# Design review: a nanobody against an archaeal RelE/ParE family toxin

The starting design was a 117-residue nanobody modelled against a largely helical face of an archaeal RelE/ParE family toxin from a type II toxin-antitoxin system. All structures and binding outcomes here were computed, not measured.

Target sequence: MELVFAEHAQKELADLPPSTQALFLAHLEKIEERPQKKHMRHGIPCHVEKVTRQARIIYNTNGDRVIILHCFATHKEYEKWYNSYR

Starting design: QWQLVESGGGLVQAGGSLRLSCTASGFTVSDFYTGWYRQTAGNEREWVAFIFISGLTIYADSVKGRFTISRDNAKNTVYLQMNSLKPEDTAVYYCAALRESLPDMSWGQGTPVTVSS

A model of the two together, with the target as the first chain:
Amino acid sequence: MELVFAEHAQKELADLPPSTQALFLAHLEKIEERPQKKHMRHGIPCHVEKVTRQARIIYNTNGDRVIILHCFATHKEYEKWYNSYR
Amino acid sequence: QWQLVESGGGLVQAGGSLRLSCTASGFTVSDFYTGWYRQTAGNEREWVAFIFISGLTIYADSVKGRFTISRDNAKNTVYLQMNSLKPEDTAVYYCAALRESLPDMSWGQGTPVTVSS
Repeated sequence: MELVFAEHAQKELADLPPSTQALFLAHLEKIEERPQKKHMRHGIPCHVEKVTRQARIIYNTNGDRVIILHCFATHKEYEKWYNSYR
Repeated sequence: QWQLVESGGGLVQAGGSLRLSCTASGFTVSDFYTGWYRQTAGNEREWVAFIFISGLTIYADSVKGRFTISRDNAKNTVYLQMNSLKPEDTAVYYCAALRESLPDMSWGQGTPVTVSS
């Protein structure tokens, strides 16, 4: 599998505190090895990976690629995105 | 005692190339997510490239296709090959080694890169 970042997701990862970046990197490796099969609810065509109680990675897969859509440090940011979808 | 030492920075003309080196001592670099960040004056640092424990690599869009991160485990060193350099690549480049089970990442002192037009 190959990891590909959306432009805004790269900035989101870069803006994380260093200790949070390490946790995100470990979870990105997990996703690349074994992506989730089930999508999120409400017809959202994405997967969610819980990094911490608050932090989330939003991604999808396309063939041999994992496309990283968001790296949210807080649940507030995730909920804003989730509630604005559709 | 754990250290990261960056080297290889300097002044180069646009379109040129540099290779940065990050040598670890006191720990095995391949046990960590190792990567490069850069910082311009007055700004937050941004990540540039990472090499994962598995060997998987990721790049910021701004450098993809121009920069290559690699690891030489025999030398306990991570490299950043920077090709087709642009003035906007001017920054101080920092190496870091990260692991989720450890507090705080290890940082080197940085190596400045200046790309003139």

Numbering runs sequentially along each chain, without an antibody scheme. The binder's framework W47 lay against target Q10, L13 and A14. In CDR1, Y33 rested on target L25 and A26 and hydrogen-bonded to E29. In CDR2, F52 covered target L3, L25, L28 and E29, while CDR3 reached target P18, A22 and L23. Each variant was built on and compared with the best design so far, called the template.

## I53->L and E100->D

Together, these swaps were predicted to destabilize the complex. Binder I53 in CDR2 had grazed target E29, and E100 in CDR3 had rested against target L23. The variant could not be placed reliably, so its contacts could not explain the loss or assign it to either swap. Neither was kept.

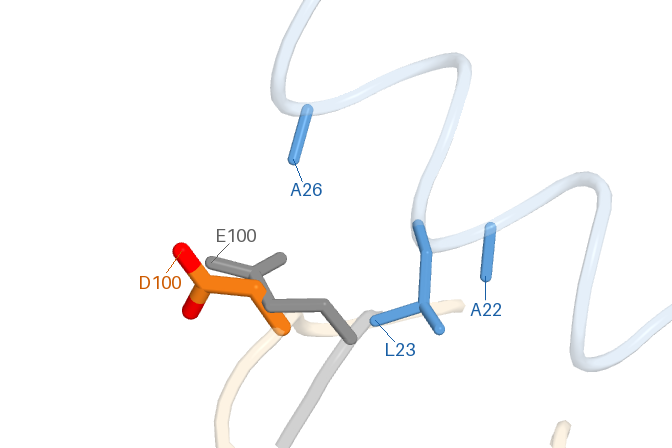
E100->D near target A22, L23 and A26, with the old side chain gray, the new one orange and target residues blue. Here and below, any dashes link polar atoms that lie close in one sampled model; the discussion ignores those that don't recur across predictions.

## L56->G and M105->K

This double change helped predicted binding and became the template. In CDR2, L56 had leaned on target L3 and E32, whereas glycine only brushed E32. In CDR3, M105 had met target P18, whereas lysine found no steady partner. Binder F52 also gained target E32 and lost L25. Removing the leucine may have let CDR2 settle differently, but neither swap was tested alone.

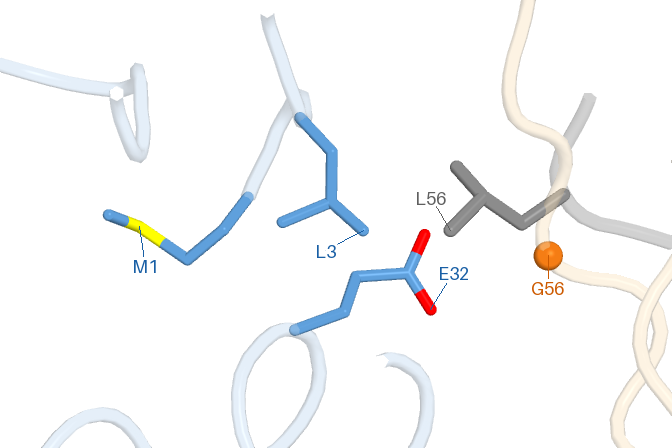
L56->G beside target M1, L3 and E32.

## Y33->R and L98->Q

Once these swaps were made, the modelled interaction was severely undermined. Binder Y33 had contacted target L25, A26 and E29, and L98 in CDR3 had covered target A22. No reliable binding position emerged. Both replacements put strongly polar groups at largely nonpolar contacts, a plausible cost, though their shares could not be separated.

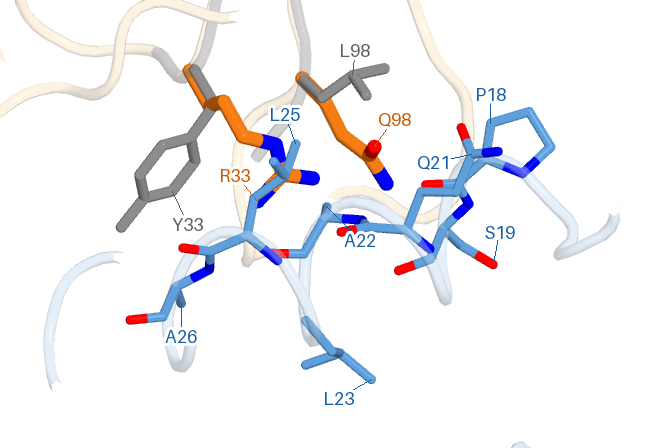
Y33->R and L98->Q laid onto the earlier design's pose, near target residues including A22, L25 and A26.

## Y33->V

With Y33->V alone, binding would probably be badly compromised. The variant had no dependable placement. Valine is hydrophobic but lacks both the ring that covered target L25 and A26 and the hydroxyl for bonding to E29, suggesting that this position needed more than a nonpolar side chain.

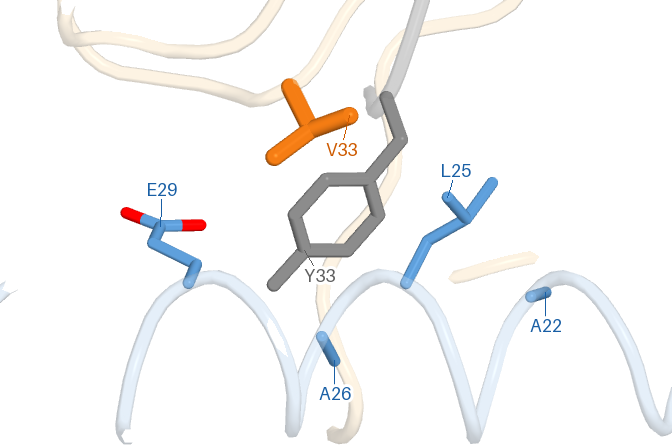
Y33->V near target A22, L25, A26 and E29.

## E100->D

After E100->D alone, the predicted interaction was essentially undisturbed, and the template kept glutamate. The shorter aspartate still reached target L23. This pointed to I53->L as the likelier cause of the earlier paired loss, although the template had changed in between.

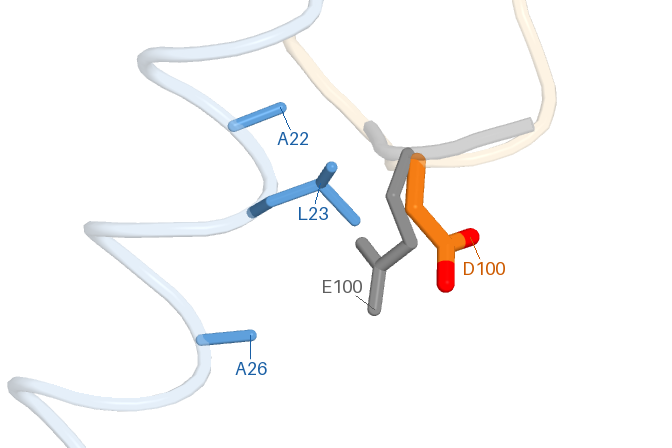
E100->D beside target A22, L23 and A26.

## K105->S

K105->S on the binder left computed binding flat against the template. Lysine had held no steady contact, and serine only skimmed target P18. Neither appeared to contribute much at this edge of the interface, and lysine stayed.

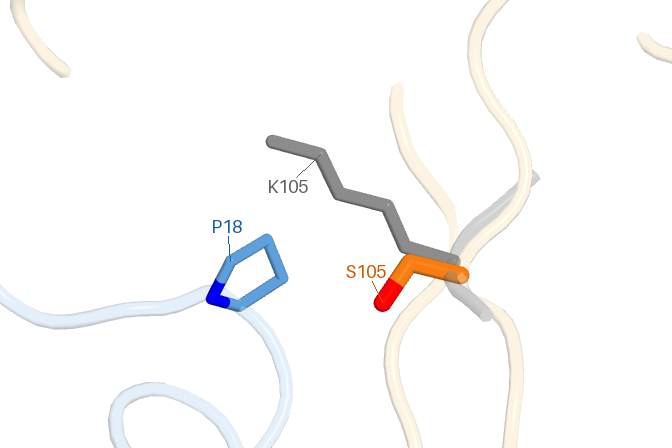
K105->S near target P18.

## E100->P

E100->P was predicted to stabilize the complex and was carried forward. Glutamate had contacted target L23, while proline lay against both A22 and L23. Binder F52 also regained target L25. A compact nonpolar ring probably suited this hydrophobic patch better than either acidic residue, and it may have stiffened CDR3 in a useful shape.

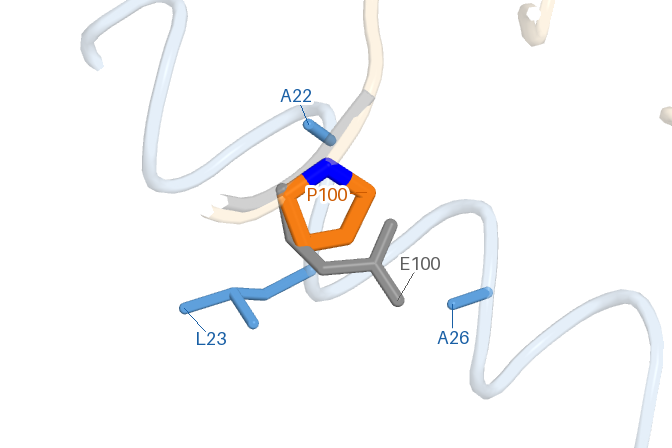
E100->P beside target A22, L23 and A26.

## T34->I and I53->K

This pair hurt predicted binding severely. Binder position 34 in CDR1 had no steady target contact before or after, and K53 only grazed target E29, as isoleucine had, forming no salt bridge. However, binder Y33 and S54 both lost their packing against E29. Either swap might have disturbed the neighboring loops.

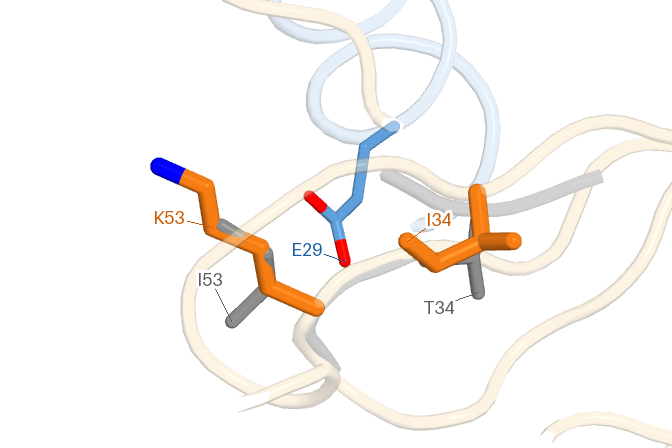
I53->K and T34->I with target E29.

## F52->W

Once F52->W was made, the modelled interaction was greatly weakened. Phenylalanine had spanned target L3, L25, L28, E29 and E32. Tryptophan kept L25, L28 and E29 and hydrogen-bonded to E32, but lost L3. Binder Y33 and S54 also lost packing against target E29, and S54 lost its backbone hydrogen bond to it. The larger ring apparently unsettled its neighbors.

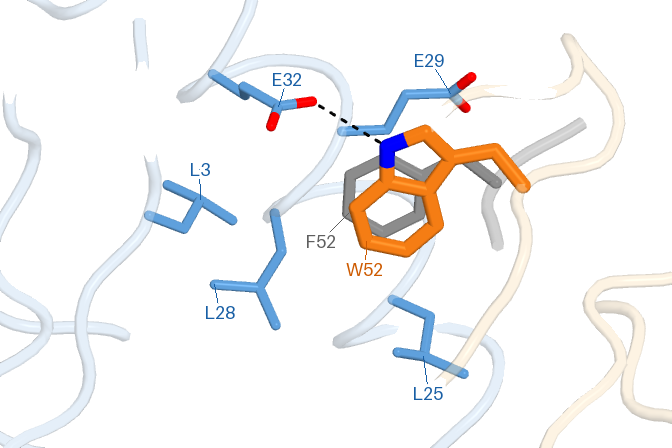
F52->W among target L3, L25, L28, E29 and E32.

## L98->P

With L98->P, binding would probably be heavily compromised. Leucine had covered target A22, and the proline variant could not be positioned with confidence. Proline shortens the side chain's reach, removes a backbone hydrogen-bond donor and restricts the backbone, so it may have distorted the base of CDR3.

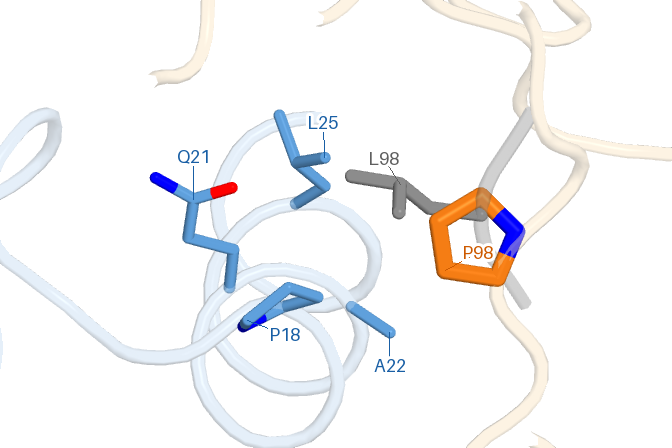
L98->P near target P18, Q21, A22 and L25.

## F52->L

Due to F52->L, the predicted interaction was undermined. Leucine retained target E29 but lost L3, L25, L28 and E32, and binder framework residue K64 lost its hydrogen bond to the backbone of target L3. Leucine seemed too small to replace the broad, flat ring.

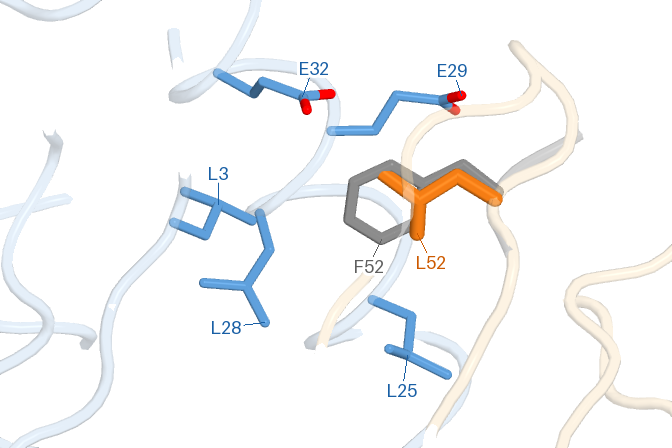
F52->L among target L3, L25, L28, E29 and E32.

## R99->K

R99->K in the binder's CDR3 left computed binding about level, and arginine stayed. Both residues only brushed target A22. Binder F52 lost target L25, and K64 lost its bond to the target L3 backbone, suggesting that neither contact was essential.

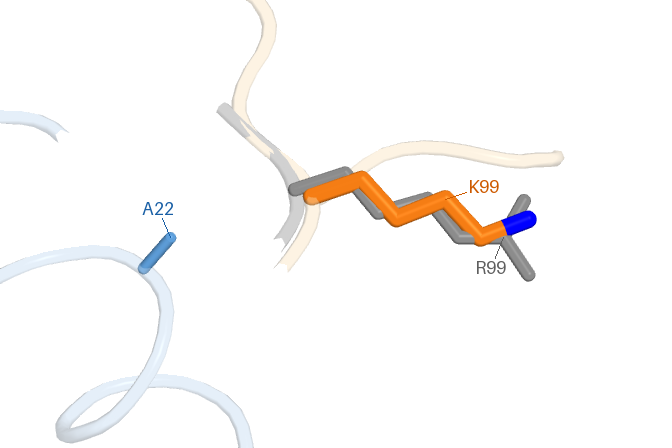
R99->K near target A22.

## F52->S

F52->S was predicted to destabilize the complex sharply. No trustworthy placement emerged. Small, polar serine presumably could not cover the patch around target L3 and L28. Together with the tryptophan and leucine variants, this suggested a site sensitive to both size and shape.

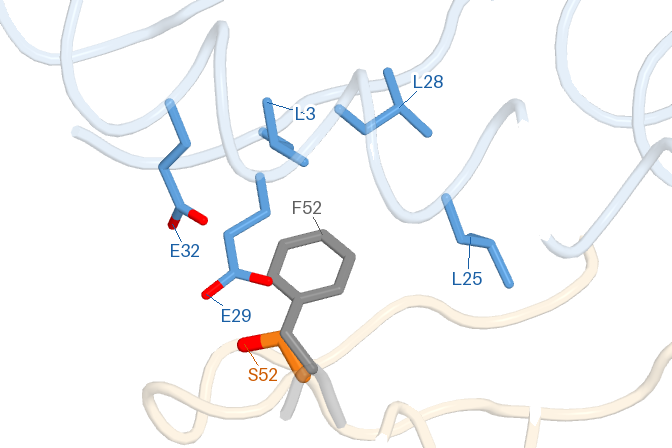
F52->S with target L3, L25, L28, E29 and E32.

## I53->W

The I53->W change hurt predicted binding badly. Isoleucine had made only glancing contact with target E29, and the variant had no reliable placement, so contacts did not explain the loss. Every variant that replaced I53 fell behind, hinting at a role in shaping CDR2, although only this one isolated the position.

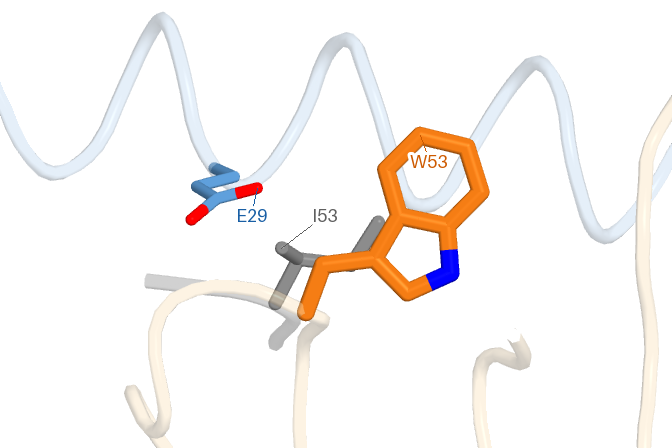
I53->W near target E29.

## S54->R

Once S54->R was made, the modelled interaction was strengthened, and the variant became the template. Serine in CDR2 had hydrogen-bonded to target E29 and E33. Arginine formed salt bridges with both while keeping the backbone hydrogen bond and packing at E29. These glutamates sit about a helical turn apart, an arrangement that probably suited a long, positive side chain. Binder F52 again lost target L25.

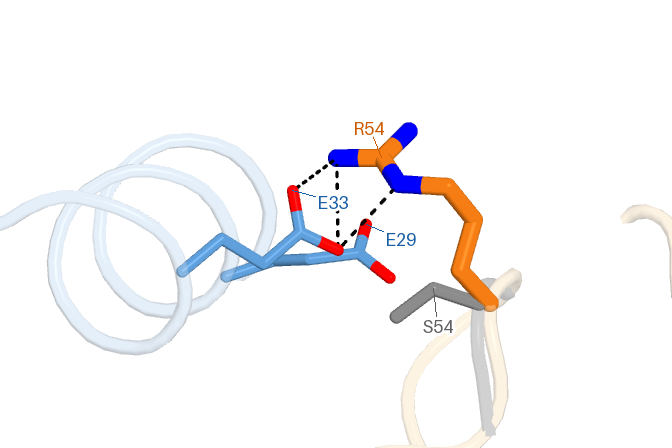
S54->R beside target E29 and E33.

## T57->H

With T57->H, binding would probably be about the same. Threonine and histidine alike only skimmed target E32, so this CDR2 position appeared peripheral. The swap was not kept.

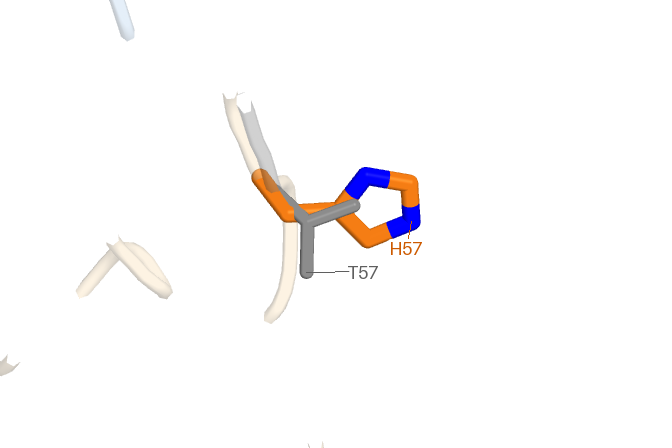
T57->H, with no target residue close enough to be drawn.

## The final design: S54->R, L56->G, E100->P and M105->K

The best design carried these four swaps. Its predicted binding ranked far above that of the start, and its interface was modelled with confidence.

Final sequence: QWQLVESGGGLVQAGGSLRLSCTASGFTVSDFYTGWYRQTAGNEREWVAFIFIRGGTIYADSVKGRFTISRDNAKNTVYLQMNSLKPEDTAVYYCAALRPSLPDKSWGQGTPVTVSS

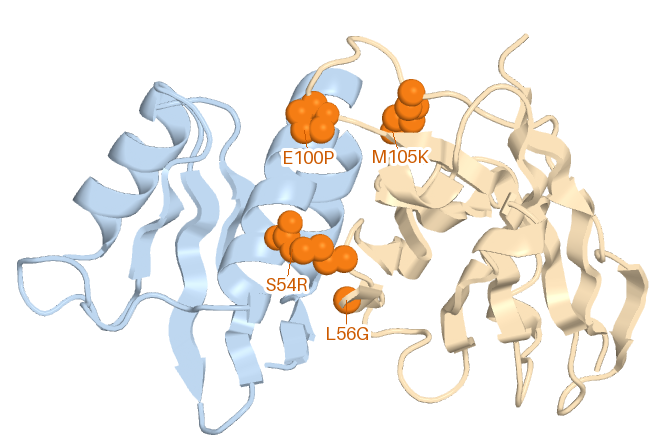
The whole final complex, with the target pale blue, the binder pale orange and side chains that differ from the start as orange spheres.

The predictions favored an aromatic center on the binder: tyrosine at 33 to cover target L25 and A26 and bond to E29, and phenylalanine at 52 against target L3, L28, E29 and E32. On one flank they favored arginine at 54, facing acidic target E29 and E33. On the other they favored nonpolar CDR3 residues, with leucine at 98 on target A22 and proline at 100 across A22 and L23. Binder Y37, W47, F50, I58 and D61 made contacts in both the starting and final designs but were never varied.

Binder positions 57, 99 and 105 tolerated the single swaps tried, while G56 and K105 were favored as a pair. The predictions argued against shrinking Y33, making F52 larger or smaller, putting proline at 98, or replacing I53, especially with a bulky residue, however slight its contact with the target.